The surface covered by this nanobody lay on an endonuclease from a Planctomycetota bacterium. It comprised a strand running into a proline-rich loop, one face of a neighboring helix, and nearby loops bearing charged side chains.

The target sequence, which may be one domain of the protein, was: MGNSCVKEVGAGIGQRVVVVLPLPPRELSPNARPHWAAKARAVRQYRETAYLSSLAVRPARPLHAARVTSRFFFRTQRRRDRDNLLASLKPAFDGIADARVVANDAGMIHMPVEQYVDRTDPRVEIAVETLP

The starting nanobody was: QVQLVESGGGLVRPGGSLRLSCAASGSFLSSSWPGWYRQAPGKQRELVARITPGGSTIYADSVKGRFTISRDNAKNAVYLQMNSLKPEDTAVYYCNAINSDDSSSMYWGQGTQVTVSS

Backbone model:
């Protein structure tokens, strides 16, 4: 099994997939103040990136209700606001829904964002799994 | 400013092999997520394989076990070894690279045709 996509079946109840992405564009941070055109472009590009990555791991049929755990891996340890990190992933969640991993993003129940340090492999891992 | 140039496409019989190469100017690929995508006529573009800066690989289920992505940071290049080719692998293959720390920097190559046919 490759490190980028882990397909797991929970004990007797459902499916789990992991979408692996680069860290989001800086323009998507709630604290950023980019020109509107730059933000619109960043939204489109990250959504497309998430869509394409999700196609590689999507389940046979969309999950209707899913627990979503977003894990950030940064090069360095810094204090970062979890709500801002989650907000920066909105286009990624839209892209995951575009790929039919879930029926729509309204069915996603977001767990608290997790943060880790990985000096060699900065990334976001978005685990999407069926609710029990 | 950054150019990605694919090579190695062509016509091959089912069961055959091809190796695609993607070269970039400078040292861009060493700090990026290079990957291979493909688009068959009438279909949406799909991820084939991607490799992270740390060397972790991502494959579409349809190519696992047959395709291998690798990178050579000294040559600023990324490769896709394609074995056991099937007619369903027929597509234009594109190299793509995304900055690992900030995905606002995204680049595509021009594409190289792979045709698997008797």
């Amino acid at each position: 099994m490759g490190n980028s996509c882990v397909k797991e079946v929970g004990a007797g109840i459902g499916q789990r997939v992991v979408v692996v992405l680069p860290l989001p564009p800086r323009e998507l941070s709630p604290n950023a103040r980019p020109h509107w055109a730059a933000k619109a472009r960043a939204v489109r590009q990250y959504r497309e990136t998430a869509y394409l990555s999700s196609l590689a791991v999507r389940p046979a049929r969309p999950l209707h209700a899913a627990r979503v755990t977003s894990r950030f891996f940064f090069r360095t340890q810094r204090r970062r606001d979890r709500d801002n990190l989650l907000a920066s992933l909105k286009p990624a969640f839209d892209g995951i829904a575009d790929a039919r991993v879930v029926a729509n993003d309204a069915g996603m129940i977001h767990m608290p964002v997790e943060q880790y340090v990985d000096r060699t492999d900065p990334r976001v891992e978005i685990a999407v799994e069926t609710l029990p | 400013q950054v150019q990605l140039v694919e090579s190695g496409g062509g016509l091959v019989r089912p069961g055959g092999s091809l190796r695609l190469s993607c070269a970039a100017s400078g040292s861009f690929l060493s700090s990026s997520w290079p990957g291979w995508y493909r688009q068959a006529p009438g279909k949406q573009r799909e991820l084939v394989a991607r490799i992270t800066p740390g060397g972790s690989t991502i494959y579409a289920d349809s190519v696992k076990g047959r395709f291998t992505i690798s990178r050579d940071n000294a040559k600023n290049a990324v490769y896709l070894q394609m074995n056991s080719l099937k007619p369903e692998d027929t597509a234009v293959y594109y190299c793509n690279a995304i900055n690992s720390d900030d995905s606002s920097s995204m680049y595509w190559g021009q594409g190289t045709q792979v045709t698997v046919s008797s």

Residues are numbered sequentially along each chain, with no antibody numbering scheme. All structures and all gains or losses in binding were computed, and none was checked by experiment.

At the outset, the binder's Trp33 in CDR1 lay against the target's Val20, Leu21, Pro22 and Arg123. CDR2 met the target's Thr120 and Asp121, CDR3 followed the proline-rich loop and paired with Arg26 and Arg75, and the binder's framework Tyr37 rested on the target's Leu52. Each candidate was made from the best design so far, called the working design, and compared with it.

The first candidate, S103P in CDR3, was predicted to be harmless but no help. The binder's Ser103 had touched the target's Pro22 and hydrogen-bonded to the backbone of Leu23 through both its backbone and its side chain. Proline, which has neither an amide hydrogen nor a hydroxyl, lost these bonds but lay against both Pro22 and Pro25. The added nonpolar contact may have offset the loss. Serine stayed.

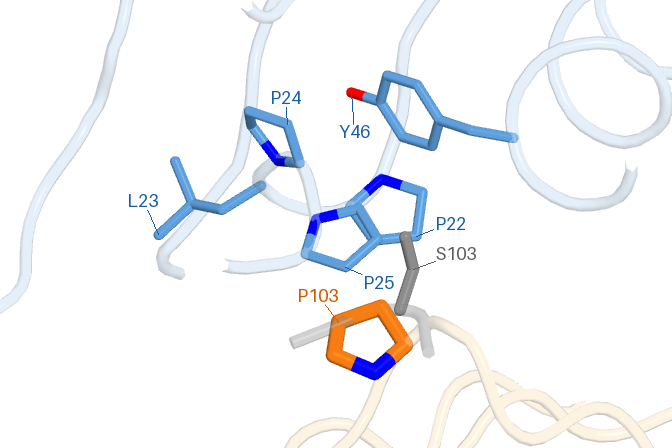
S103P near the target's Pro22, Leu23 and Pro25, with the old side chain gray, the new one orange and target residues blue. Throughout, dashed lines are the polar contacts of just the one model drawn; the discussion ignores those that don't recur across predictions.

G54F in CDR2 was predicted to diminish binding sharply. The binder's Gly54 had made a backbone hydrogen bond with the target's Thr120, whereas the phenylalanine variant could not be placed reliably on the target. Glycine allows close approach and unusual backbone angles, and a large ring may have prevented either. The replacement was dropped.

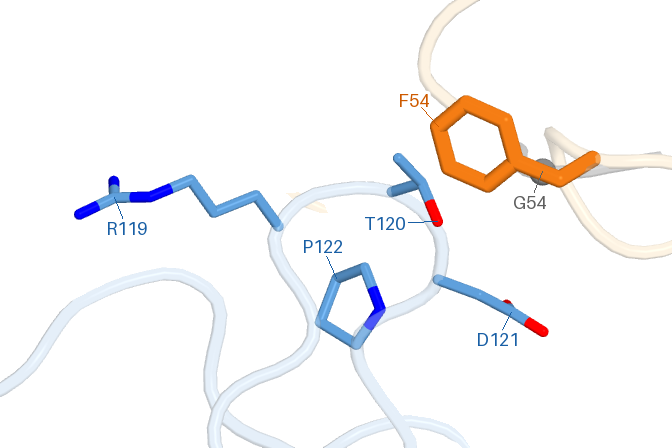
G54F beside the target's Thr120, Asp121 and Pro122.

With G54A in CDR2 and I98E in CDR3 together, the modelled interface deteriorated severely, and neither was kept. Previously, the binder's Gly54 had bonded to the target's Thr120 and its Ile98 had rested on Pro22. No dependable binding arrangement emerged afterward. A methyl group might have crowded the CDR2 turn, or a carboxylate might have been poorly accommodated against proline, but the pairing left the cause unresolved.

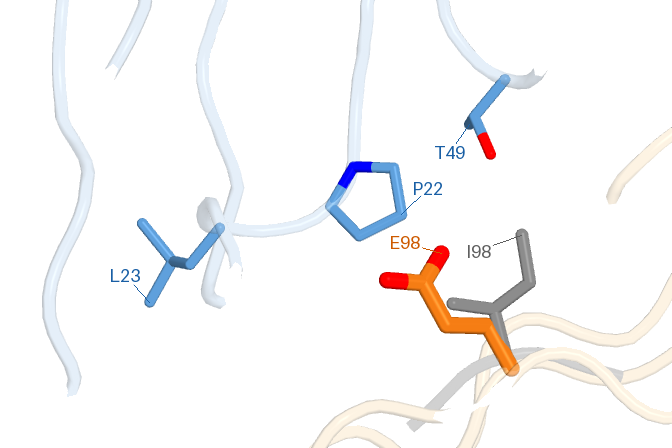
I98E, overlaid on the earlier design's pose, near the target's Pro22, Leu23 and Thr49.

G54L alone was predicted to be very harmful and was discarded. In place of the glycine's backbone bond to the target's Thr120, there was again no trustworthy model of the complex. Since aliphatic and aromatic side chains fared alike, the likely problem was bulk or the loss of glycine's backbone freedom.

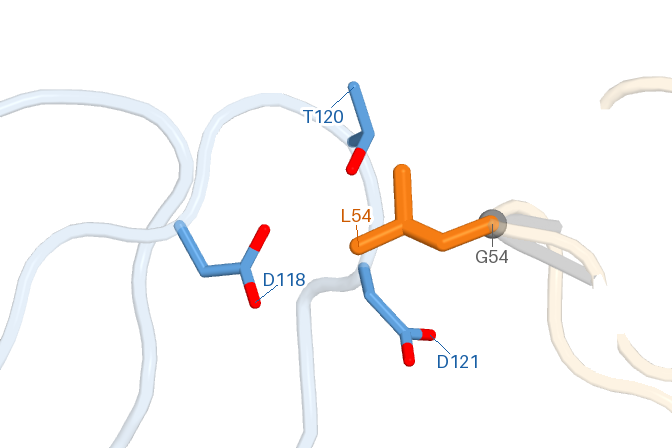
G54L, overlaid on the earlier design's pose, near the target's Asp118, Thr120 and Asp121.

W33I in CDR1 caused a large drop in predicted binding. The binder's tryptophan had spread across the target's Val20, Leu21, Pro22 and Arg123, and with isoleucine the position of the nanobody became uncertain. Hydrophobicity alone was apparently insufficient, perhaps because a short, branched side chain could not cover the patch as a flat ring did. The working design was retained.

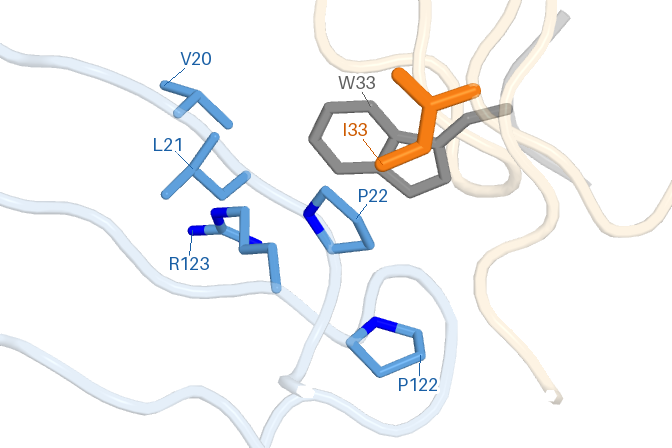
W33I against the target's Val20, Leu21, Pro22 and Arg123.

Predicted binding hardly changed with D102Y in CDR3. The binder's Asp102 had formed a salt bridge with the target's Arg26 and a hydrogen bond to its backbone, while sitting near the like-charged Glu27. Tyrosine gave up the charge, lay along Pro24, Pro25, Arg26 and Phe74, and bonded to Arg26 backbone to backbone. Elsewhere, the binder's Ile98 reached the target's Thr49, and the Ser103 side chain lost its bond to the target's Leu23. These exchanges seemed to balance, and aspartate remained.

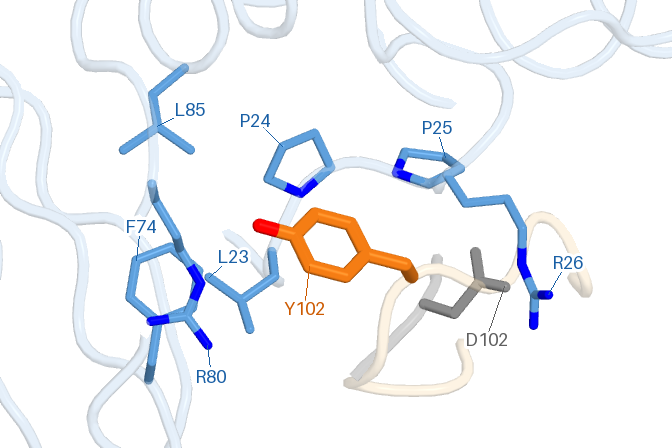
D102Y among the target's Pro24, Pro25, Arg26 and Phe74.

The CDR3 replacement I98L was likewise predicted to be neutral and was not adopted. Leucine touched the target's Pro22 just as isoleucine had, suggesting that either aliphatic shape suited the ring. The binder's Ser104 gained a hydrogen bond to the target's Glu27, while its Ser103 lost the side-chain bond to Leu23.

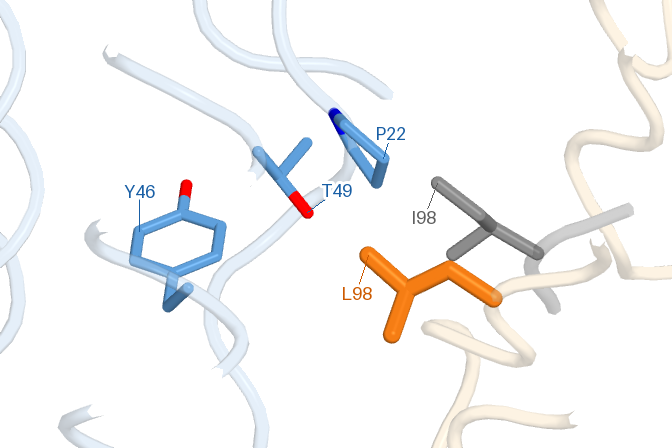
I98L near the target's Pro22, Tyr46 and Thr49.

S100A, also in CDR3, was predicted to boost binding. The binder's serine had only grazed the target's Pro22, Leu23, Arg75 and Pro122, whereas alanine made a backbone hydrogen bond with Leu23. A methyl group cannot form that bond itself, so the benefit was probably indirect: removing a hydroxyl with no good partner may have let the loop settle closer. This candidate became the working design.

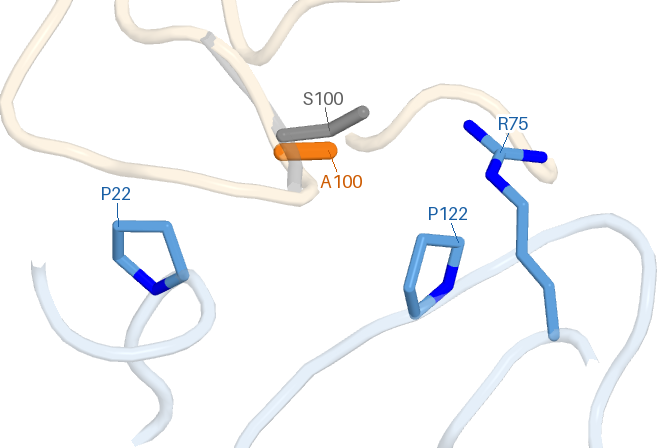
S100A among the target's Pro22, Arg75 and Pro122.

Next door, D101L was predicted to be harmful. The binder's Asp101 had lain against the target's Arg75 in a salt bridge, and leucine found no consistent partner. The binder's Asp102 also lost its salt bridge to the target's Arg26, its Ser104 shifted from the target's Pro25 to Ala42, and its Ile98 picked up the target's Thr49. The charge pair therefore seemed to help position the whole loop, and aspartate was kept.

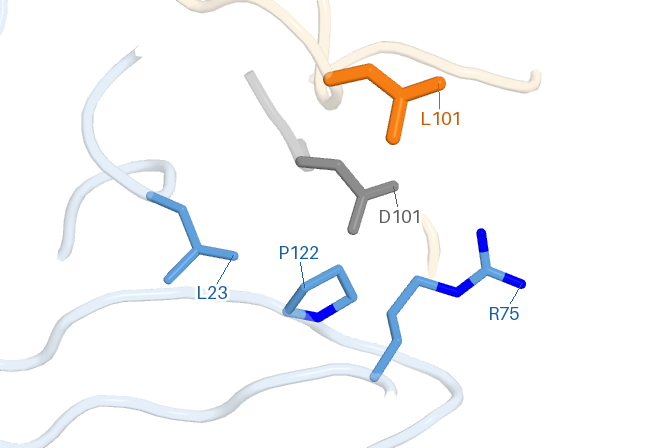
D101L near the target's Leu23, Arg75 and Pro122.

The modelled interface improved with W33F in CDR1. Phenylalanine preserved the tryptophan's contacts with the target's Val20, Leu21 and Pro22, though not Arg123, and the binder's Pro53 gained contact with the target's Pro122. Taken with the isoleucine result, this suggested that the patch preferred a flat aromatic face, and that a smaller ring let CDR2 fit more closely. Phe33 joined Ala100 in the working design.

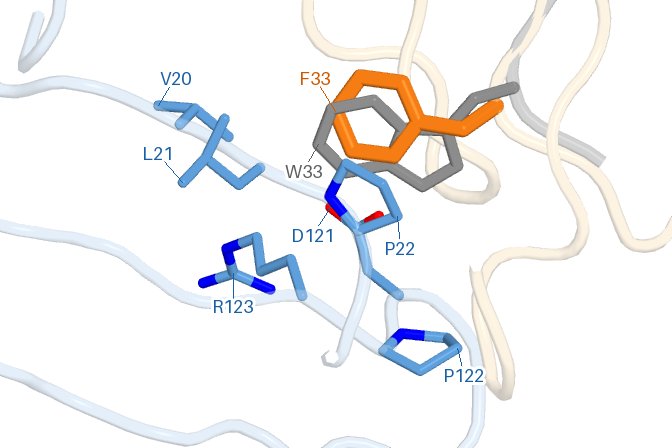
W33F against the target's Val20, Leu21, Pro22 and Arg123.

S31D in CDR1 made no appreciable difference to predicted binding. The binder's serine had only brushed the target's Arg75, while aspartate formed a salt bridge with it, and the binder's Arg50 gained a hydrogen bond to the backbone of the target's Val20. Arg75 already had a partner in the binder's Asp101, which may explain why another acid added so little. The replacement was left out.

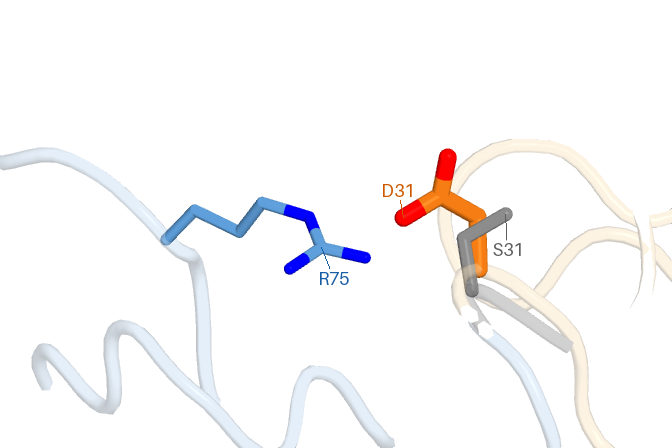
S31D beside the target's Arg75.

M106N in CDR3 was predicted to be helpful and was carried forward. The binder's methionine had leaned on the target's Gln45, whereas asparagine hydrogen-bonded to Thr49, one turn along the same helix. A short amide plausibly suited this polar stretch better than a long, flexible, nonpolar side chain.

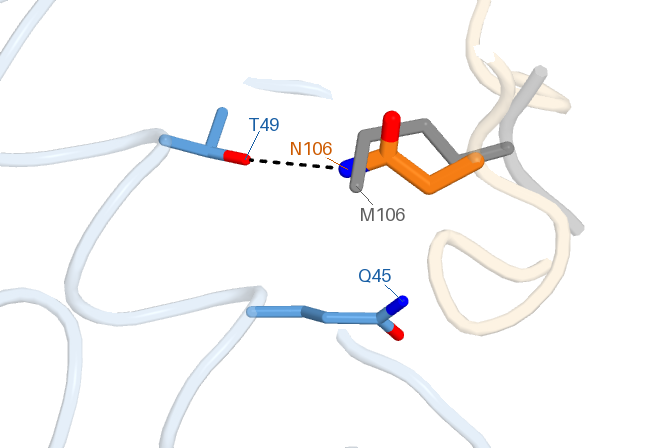
M106N near the target's Gln45 and Thr49.

With P53G in CDR2, the modelled interface deteriorated. The binder's proline had sat against the target's Asp121 and Pro122, but glycine made only faint contact with Asp121, and the adjacent binder residue Gly54 lost its backbone bond to the target's Thr120. Proline probably supplied both a contact surface and the stiffness that shaped this turn, and it was retained.

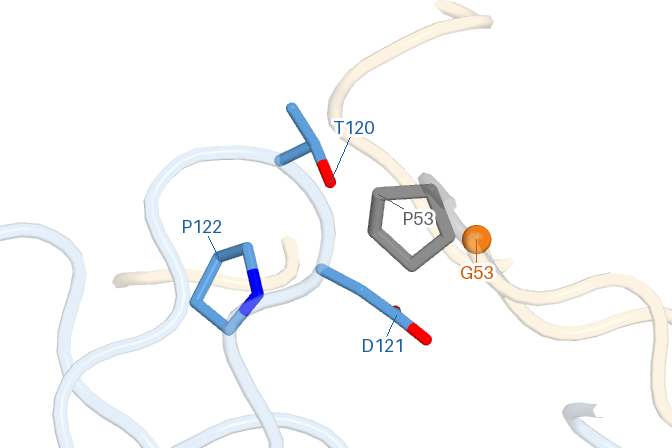
P53G beside the target's Thr120, Asp121 and Pro122.

P34L in CDR1 and S103A in CDR3 were together predicted to boost binding, and both entered the working design. Neither proline nor leucine at binder position 34 touched the target consistently. At position 103, alanine kept the serine's contacts with the target's Pro22 and Tyr46 and its backbone bond with Leu23, gave up the hydroxyl's bond, and added contact with Pro25.

The rest of the interface shifted as well. The binder's Phe33 reached the target's Arg123 and its Arg50 bonded to the backbone of Val20, while the binder's Pro53, Gly54 and Ile58 lost their respective contacts with the target's Pro122, Thr120 and Val20. Alanine may have suited the proline-lined site, or leucine may have adjusted the nanobody internally. Neither was tried alone, so the credit could not be assigned.

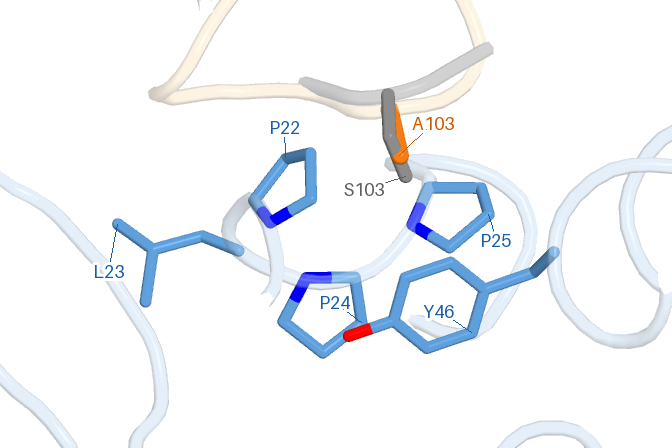
S103A among the target's Pro22, Leu23, Pro25 and Tyr46.

S105H in CDR3 left predicted binding essentially where it was. Neither the binder's serine nor the histidine maintained contact with the target, so the larger side chain presumably had little to act on. Serine stayed.

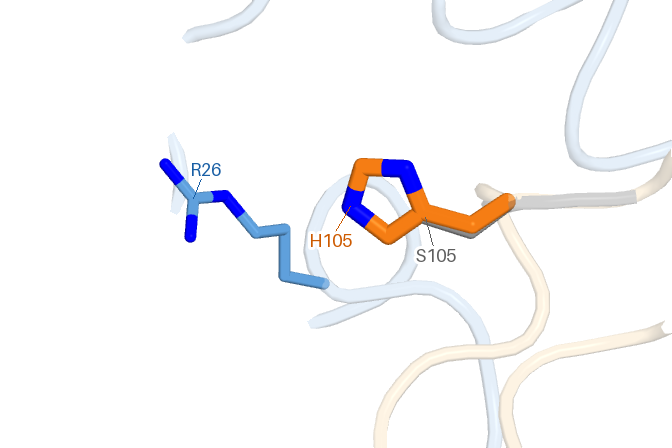
S105H with the target's Arg26.

S56P in CDR2 was predicted to be harmless, without offering a gain. Both serine and proline only skimmed the target's Asp121, although the binder's Arg50 gained a hydrogen bond to the target's Ser53. This peripheral position apparently tolerated a rigid residue, but the working design was unchanged.

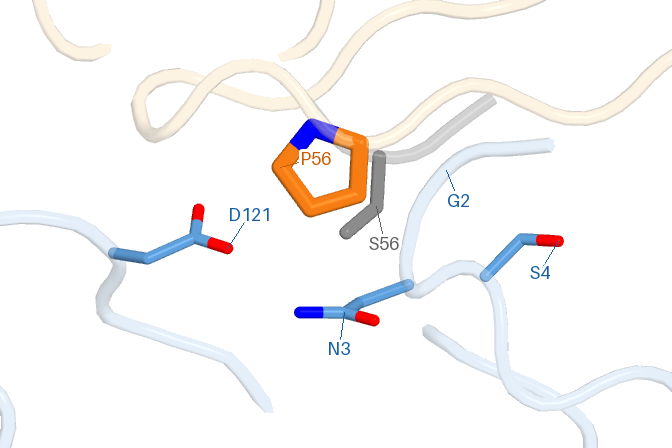
S56P near the target's Asp121 and N-terminal Gly2, Asn3 and Ser4.

For I58F in CDR2, the modelled interface neither improved nor deteriorated. The binder's isoleucine now only grazed the target's Ser53 and Ala56, while phenylalanine reached far enough to rest on Ala56 and Val57. The binder's Ser104 also bonded to the target's Glu27. The contacts did not explain why these additions brought no benefit, and the replacement was not taken up.

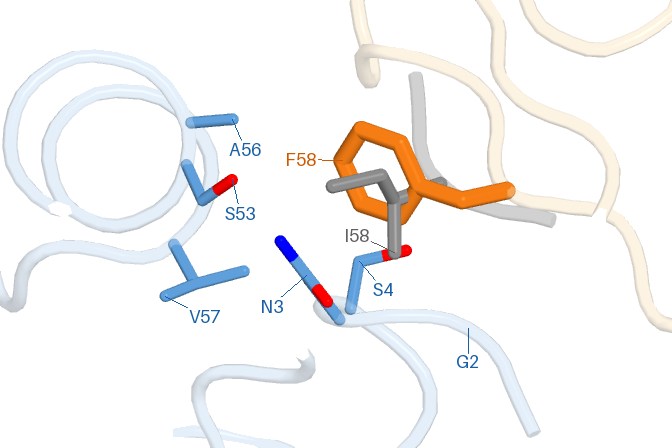
I58F near the target's Ser53, Ala56 and Val57.

The best design overall carried W33F, P34L, S100A, S103A and M106N. Its interface was modelled with confidence, and it was predicted to bind far better than the starting nanobody.

Its sequence was: QVQLVESGGGLVRPGGSLRLSCAASGSFLSSSFLGWYRQAPGKQRELVARITPGGSTIYADSVKGRFTISRDNAKNAVYLQMNSLKPEDTAVYYCNAINADDASSNYWGQGTQVTVSS

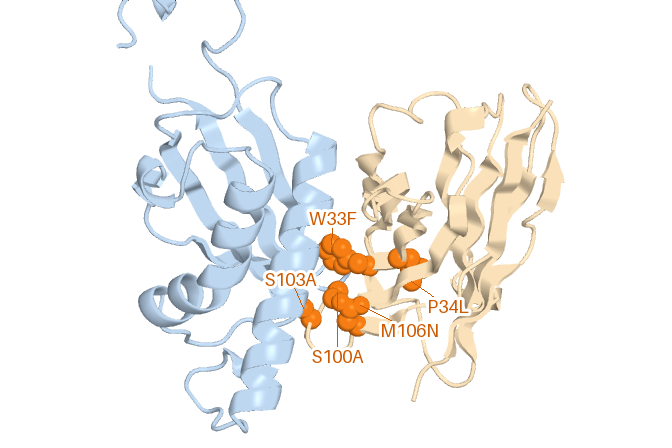
The final complex, with the target pale blue, the binder pale orange and side chains that differ from the start shown as orange spheres.

The predictions favored a binder built around the target's stretch from Val20 to Pro25. It called for an aromatic ring at binder position 33, preferably phenylalanine, and an aliphatic side chain at 98 against the target's Pro22. Small residues at binder positions 100 and 103 let the backbone bond to the target's Leu23, although alanine at 103 was supported only together with Leu34. The binder's framework Tyr37 and Leu47 covered the target's Leu52 in the final model but were never varied.

Around this core, the predictions favored an acid at binder position 101 facing the target's Arg75, and Pro53 followed by Gly54 in the binder's turn beside the target's Asp121. Position 102 accepted either aspartate or tyrosine against the target's Arg26. Asparagine was preferred to methionine at 106, though its bond to the target's Thr49 was not evident in the final model. The changes to avoid were bulk at binder position 54, glycine at 53, a branched aliphatic in place of the ring at 33, and a nonpolar residue in place of the acid at 101. The replacements tried at the margins, at 31, 56, 58 and 105, brought no predicted gain even when they added contacts.